# Mutations of an antibody Fv directed at Providencia ImpC

The target was protein ImpC from Providencia, with the sequence: MPRIEILFDKESKQKPSDKTRNALQEQIIKKIGDRFGPLSLRVAMSSSQSVTISGTKTDDEKEEIGQLLEEIWQDDSWVPA

The starting Fv, numbered sequentially along each chain, was: VH: QVQLVQSGAEVKKPGASVKVSCKAFGYTSTLAIVHWVRQAPGQGLEWVGWIWPAFGSTNYAQKFQGRVTMTRDTSISTAYMELSRLRSDDTAVYYCARGKPWLISKIIWGQGTMVTVSS VL: DIQMTQSPSSVSASVGDRVTIACRASESISNELNWYQQRPGKAPQLLIYAAHNLKSGVPSRFSGSGSGTDFTLTINSLQPEDFATYYCQQDDSLPYTFGGGTKLEIK

Co-folded model of the target and the binder:
Amino acid sequence: MPRIEILFDKESKQKPSDKTRNALQEQIIKKIGDRFGPLSLRVAMSSSQSVTISGTKTDDEKEEIGQLLEEIWQDDSWVPA
Amino acid sequence: QVQLVQSGAEVKKPGASVKVSCKAFGYTSTLAIVHWVRQAPGQGLEWVGWIWPAFGSTNYAQKFQGRVTMTRDTSISTAYMELSRLRSDDTAVYYCARGKPWLISKIIWGQGTMVTVSS
Amino acid sequence: DIQMTQSPSSVSASVGDRVTIACRASESISNELNWYQQRPGKAPQLLIYAAHNLKSGVPSRFSGSGSGTDFTLTINSLQPEDFATYYCQQDDSLPYTFGGGTKLEIK
Repeated sequence: MPRIEILFDKESKQKPSDKTRNALQEQIIKKIGDRFGPLSLRVAMSSSQSVTISGTKTDDEKEEIGQLLEEIWQDDSWVPA
Repeated sequence: QVQLVQSGAEVKKPGASVKVSCKAFGYTSTLAIVHWVRQAPGQGLEWVGWIWPAFGSTNYAQKFQGRVTMTRDTSISTAYMELSRLRSDDTAVYYCARGKPWLISKIIWGQGTMVTVSS
Repeated sequence: DIQMTQSPSSVSASVGDRVTIACRASESISNELNWYQQRPGKAPQLLIYAAHNLKSGVPSRFSGSGSGTDFTLTINSLQPEDFATYYCQQDDSLPYTFGGGTKLEIK
């Protein structure tokens, strides 16, 4: 089962609001979850910045998920005002 | 398909600064991390730090803290490393390396930039 | 900082030999250990990631083992193109750190 974890540095001046993090989580479920079925997802604040994709069967699957995540990041239409 | 092309060799005097660039061609991604690694002549590899363009975050090895600044210009897919107050033991080849933290198997390296610090 | 101690610093071996290179971390890094090959005048090239996984295109004579603090790179049936320096590198925690390197000389 693929797992996506995105941790935002709680000390960053660029840290997202709770609303933005919830919107990101919804966008990931919509764009990635529909294609890969069950998805373990955590979007949270932490002491450091990280992005982790794990639980995939192949590097190709990991690359495809990573590409979809990149597309979400580059598209700002889902970001709340 | 992605290539990293670094700026040309530099000769500097002690006390000066140097700014090395690392331009990505073929693919523009902000979620990839750009690492900087140096190698003094005849010596091993030493991690200098990284910049994560998507988040604007940096992390520097303690040895370089206060002397190194890493920046990026995402509009031209270029990362920079600036090292100040140069001394002769900063003479090294400086490499950039680019990869996504979840896909280390696809990491790519620039060709290296020789920085020579001599009086 | 996690210190990576690599041994031996150099080894001289014949084509066809089996060579083993050790890497020890000063604290547990689980499986967050990469191996690099560097040929003279070239940038490092990733061989093995997450302690055991061969990068695509790397010959099967290379293998990695270990977890925690003790790791090993093994080259079975050494070939002339394996003349290079090998580095371990941890990516468990910042700052990332390299071992001191092992220079492999082919007789």

All structures and binding outcomes reported here were computed rather than measured.

## Heavy-chain S29G and T30V

Versus the starting design, the heavy-chain S29G/T30V mutant was predicted to bind far better, and it became the baseline. In CDR-H1, G29 gave up the serine's hydrogen bond to target E70, whereas V30 kept a backbone hydrogen bond to E70 and added packing against target W73. Heavy-chain A54 also met W73, and light-chain Y49 lost its hydrogen bond to target D59. Exchanging threonine's hydroxyl for a methyl plausibly suited the aromatic W73, but neither mutation was tested alone.

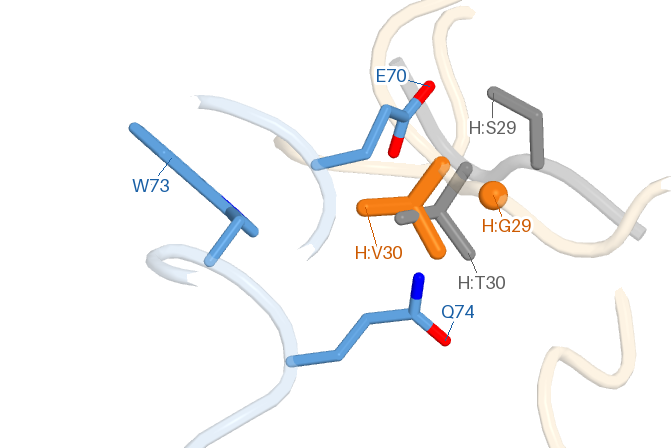
Heavy-chain T30V and S29G beside target E70, W73 and Q74, with old side chains in gray, new ones in orange and target residues in blue. These views use one predicted model apiece and draw its polar contacts as dashes; the discussion ignores those that don't recur across predictions.

## Heavy-chain G56N and K100P

The predicted grip of the heavy-chain G56N/K100P mutant tightened, and both mutations were carried forward. Position 56 in CDR-H2 only grazed target Q14 before and after, while P100 in CDR-H3 lost the lysine's marginal contact with target E70. Heavy-chain K106 now packed against target E63, and light-chain Y49 regained its bond to target D59, although heavy-chain A54 and F55 lost packing against target W73 and V51, respectively. The benefit may have been indirect, perhaps through loop shape, and could not be assigned to either mutation.

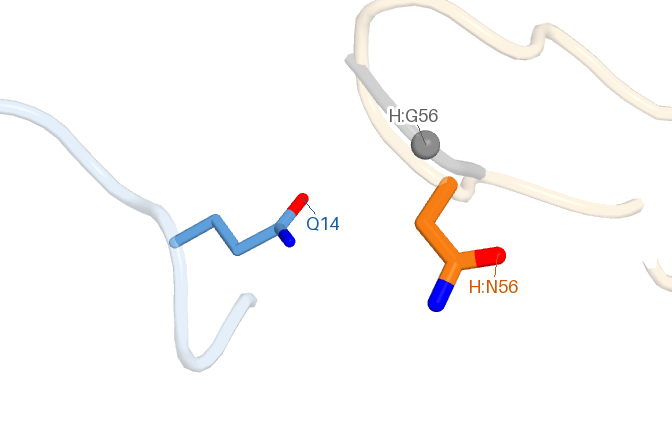
Heavy-chain G56N beside target Q14.

## Heavy-chain G29Q

When heavy-chain G29Q was introduced, predicted binding was left essentially unchanged, and the baseline was retained. Glutamine rested against target E70, which glycine had scarcely reached, and heavy-chain F55 recovered contact with target V51. This extra packing brought no evident advantage.

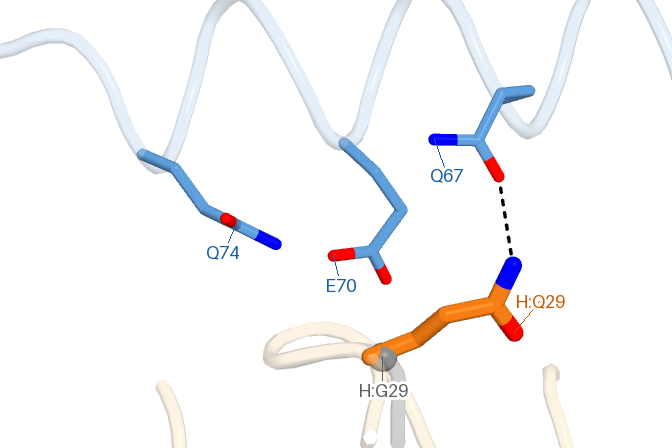
Heavy-chain G29Q with target Q67, E70 and Q74.

## Heavy-chain V30R

For binding to the target, heavy-chain V30R was predicted to be detrimental. Arginine preserved the backbone hydrogen bond to target E70 and the packing against Q74, but lost valine's contact with W73. This suggested that a compact nonpolar side chain fitted the target's indole ring better than a long, charged one.

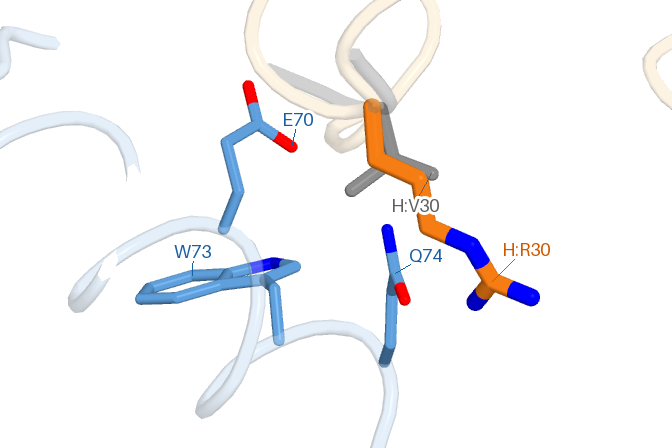
Heavy-chain V30R with target E70, W73 and Q74.

## Heavy-chain Y27R

Upon heavy-chain Y27R, the complex was predicted to form as readily as before, so the baseline stood. The CDR-H1 tyrosine had hydrogen-bonded to target Q67, whereas arginine found no lasting partner. That bond therefore appeared dispensable.

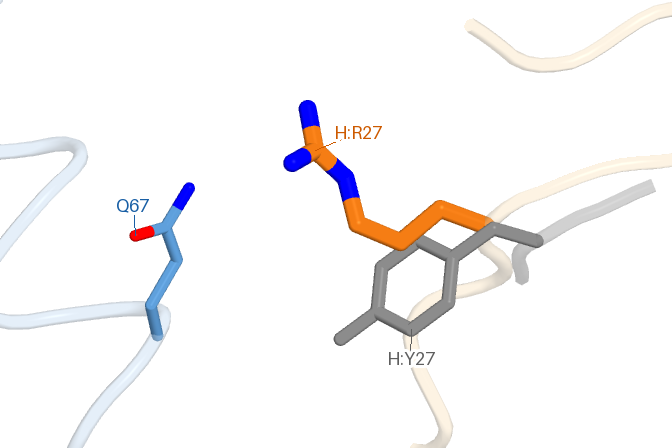
Heavy-chain Y27R beside target Q67.

## Heavy-chain W102V

Versus the baseline, heavy-chain W102V was predicted to bind far worse. The CDR-H3 tryptophan had lain across target V51 and I53 in a strand and K62 and G66 in a helix. The mutant could not be placed reliably on the target, and valine was probably too small to span these two elements.

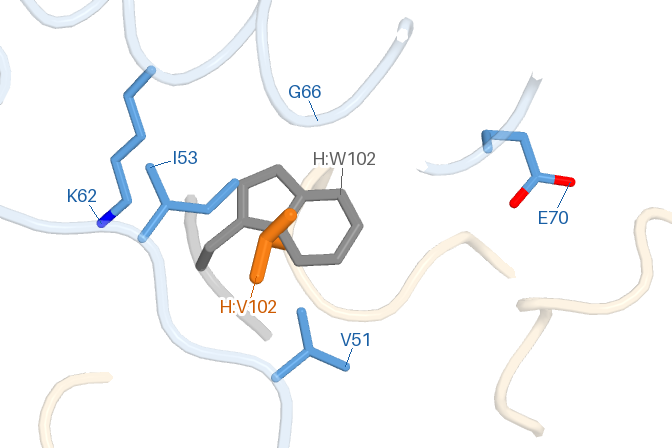
Heavy-chain W102V with target V51, I53, K62, G66 and E70.

## Heavy-chain F55N and K106N

The computed grip of the heavy-chain F55N/K106N mutant loosened greatly. In the baseline, F55 in CDR-H2 packed against target F8, Q49 and W73, and K106 in CDR-H3 formed a salt bridge with target E63. No dependable model of the mutant complex emerged. Asparagine offers neither an aromatic ring nor a positive charge, so either loss, or both, could have been responsible.

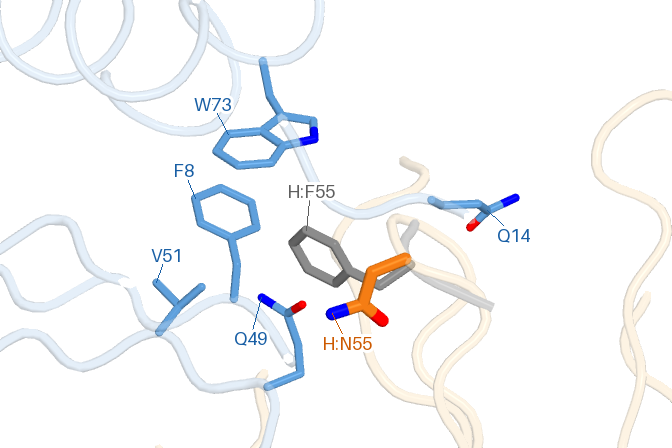
Heavy-chain F55N, superimposed on the baseline pose, with target F8, Q14, Q49, V51 and W73.

## Heavy-chain V30I and W102Y

When heavy-chain V30I and W102Y were introduced into the baseline, predicted binding was severely weakened. I30 retained valine's contacts with target E70, W73 and Q74, and Y102 still lay against target V51, I53, K62 and G66. Only the seemingly dispensable bond between heavy-chain Y27 and target Q67 disappeared, so the contacts did not explain so large a decline.

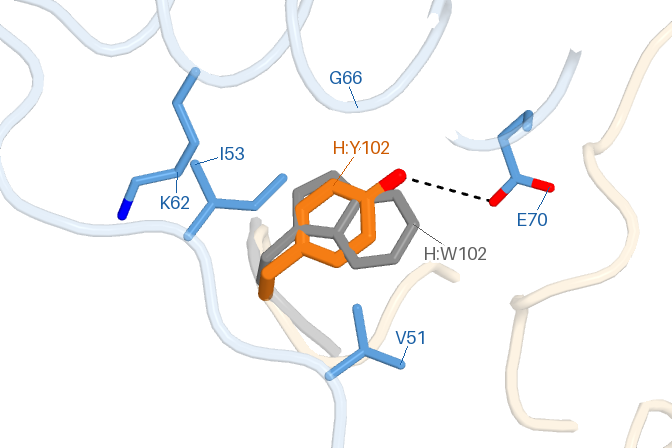
Heavy-chain W102Y with target V51, I53, K62, G66 and E70.

## Heavy-chain L103Q

For predicted binding, heavy-chain L103Q was beneficial, and this mutant became the baseline. Like leucine, the CDR-H3 glutamine packed against target D59, K62 and E63, but it also hydrogen-bonded to both the side chain and the backbone of D59. Heavy-chain S105 gained a bond to D59 as well, and heavy-chain W102 reached target T52. An amide presumably suited this charged stretch of helix, outweighing the loss of heavy-chain Y27's bond to target Q67 and light-chain Y49's packing against D59.

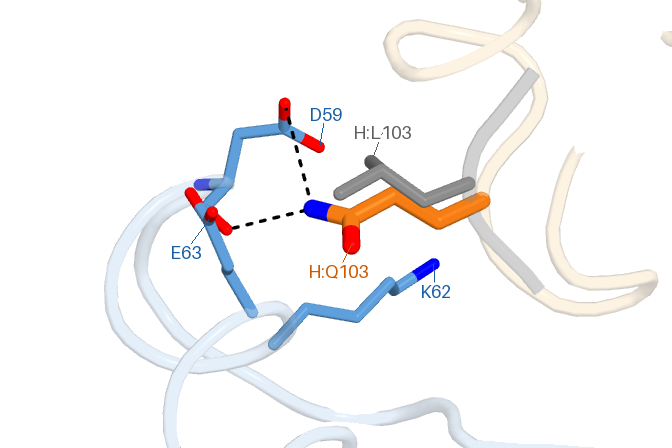
Heavy-chain L103Q with target D59, K62 and E63.

## Heavy-chain L31I

With heavy-chain L31I, the complex was expected to form far less readily. Both isomers packed against target L69, E70 and W73 from CDR-H1 and made a backbone hydrogen bond to E70, and only the packing of heavy-chain Q103 against target D59 was lost. The contacts thus offered little explanation, although isoleucine's branching nearer the backbone may have fitted poorly against the helix.

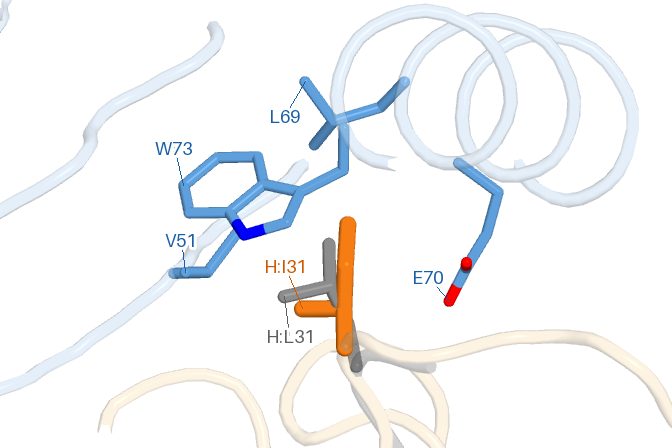
Heavy-chain L31I with target V51, L69, E70 and W73.

## Heavy-chain W102Y

Compared with the baseline, heavy-chain W102Y alone was predicted to bind far worse. Tryptophan had covered target V51, T52, I53, K62 and G66, with a backbone hydrogen bond to K62, whereas the mutant's placement was uncertain. Aromatic character was apparently insufficient without the larger surface of the indole.

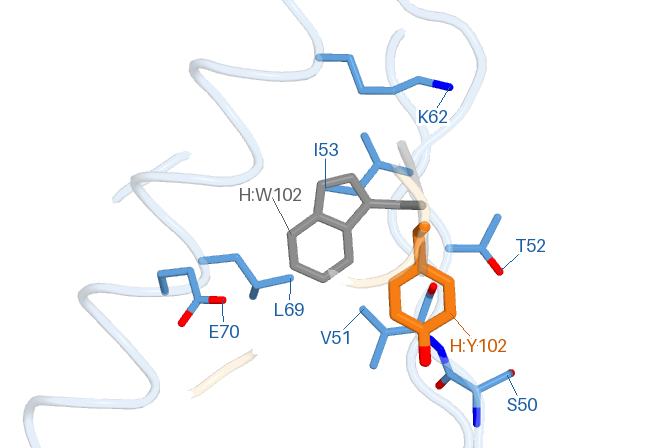
Heavy-chain W102Y, superimposed on the baseline pose, with target S50, V51, T52, I53, K62, L69 and E70.

## Heavy-chain L31R

The predicted grip of the heavy-chain L31R mutant loosened sharply. Leucine had nestled against target L69, E70 and W73, and no trustworthy binding arrangement was found with arginine. Despite the nearby acidic E70, the nonpolar L69 and W73 probably made this a poor site for a charge.

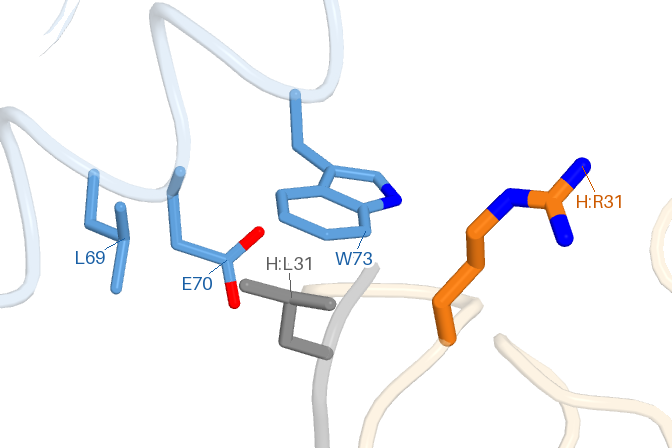
Heavy-chain L31R, superimposed on the baseline pose, with target L69, E70 and W73.

## Heavy-chain G29S and W102Y

When heavy-chain G29S and W102Y were introduced together, modelled binding was greatly weakened. S29 restored a hydrogen bond to target E70, and Y102 also bonded to E70 while losing tryptophan's contacts with target K62. The Fv shifted, and heavy-chain Q103 lost packing and a hydrogen bond at target D59. Since W102Y alone had been very damaging, it was the likelier cause, and the new bonds did not compensate.

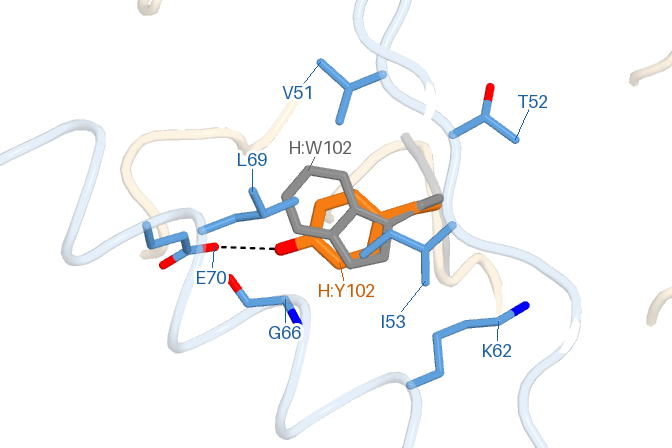
Heavy-chain W102Y with target V51, T52, I53, K62, G66, L69 and E70.

## Heavy-chain W52K and light-chain Y49T

For predicted binding, heavy-chain W52K with light-chain Y49T was strongly detrimental. W52 in CDR-H2 had packed along target Q49, S50 and V51, whereas lysine merely brushed the first two. In the light-chain framework, T49 lost tyrosine's faint contact with target D59. Heavy-chain W102 and Q103 also lost some contacts. Removal of the broad tryptophan surface seemed the larger disturbance, although the mutations were not separated.

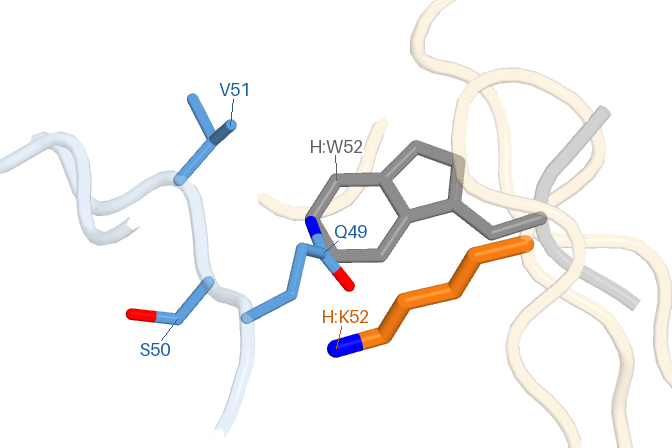
Heavy-chain W52K with target Q49, S50 and V51.

## Heavy-chain L31K

Upon heavy-chain L31K, the complex was predicted to form far less readily. The mutant could not be positioned with confidence. Lysine, like arginine, presumably brought a charge where target L69 and W73 had accommodated leucine's nonpolar side chain.

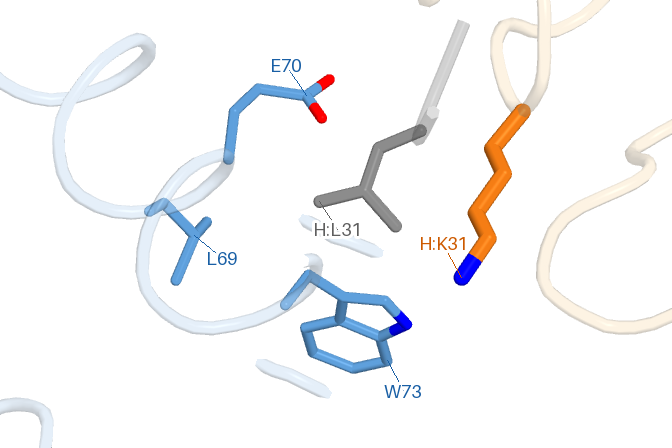
Heavy-chain L31K, superimposed on the baseline pose, with target L69, E70 and W73.

## The design combining heavy-chain S29G, T30V, G56N, K100P and L103Q

The best design carried these five mutations and was predicted to bind far better than the start, with a confidently modelled interface. Its sequence was: VH: QVQLVQSGAEVKKPGASVKVSCKAFGYTGVLAIVHWVRQAPGQGLEWVGWIWPAFNSTNYAQKFQGRVTMTRDTSISTAYMELSRLRSDDTAVYYCARGPPWQISKIIWGQGTMVTVSS VL: DIQMTQSPSSVSASVGDRVTIACRASESISNELNWYQQRPGKAPQLLIYAAHNLKSGVPSRFSGSGSGTDFTLTINSLQPEDFATYYCQQDDSLPYTFGGGTKLEIK

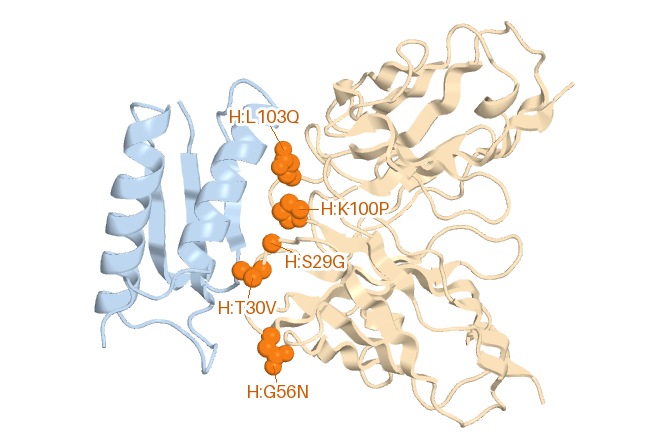
The whole final complex, with the target in pale blue, the binder in pale orange and side chains differing from the start as orange spheres.

Overall, the predictions favored closely fitting nonpolar side chains at two heavy-chain positions: leucine at 31, against target L69, E70 and W73, and tryptophan at 102, bridging the target's strand and helix. Valine was preferred to arginine at heavy-chain 30, beside target W73. Aromatic heavy-chain W52 and F55, around target Q49, also appeared important, although that evidence came from double mutants. At the acidic target residues D59 and E63, the predictions favored polar partners, namely heavy-chain Q103, supported by S105 and possibly K106.

The predictions argued against isoleucine or a positive charge at heavy-chain 31, and against reducing heavy-chain W102 to valine or even tyrosine. Heavy-chain 27 and 29 were more tolerant, but added contacts with target E70 were no substitute for the central packing.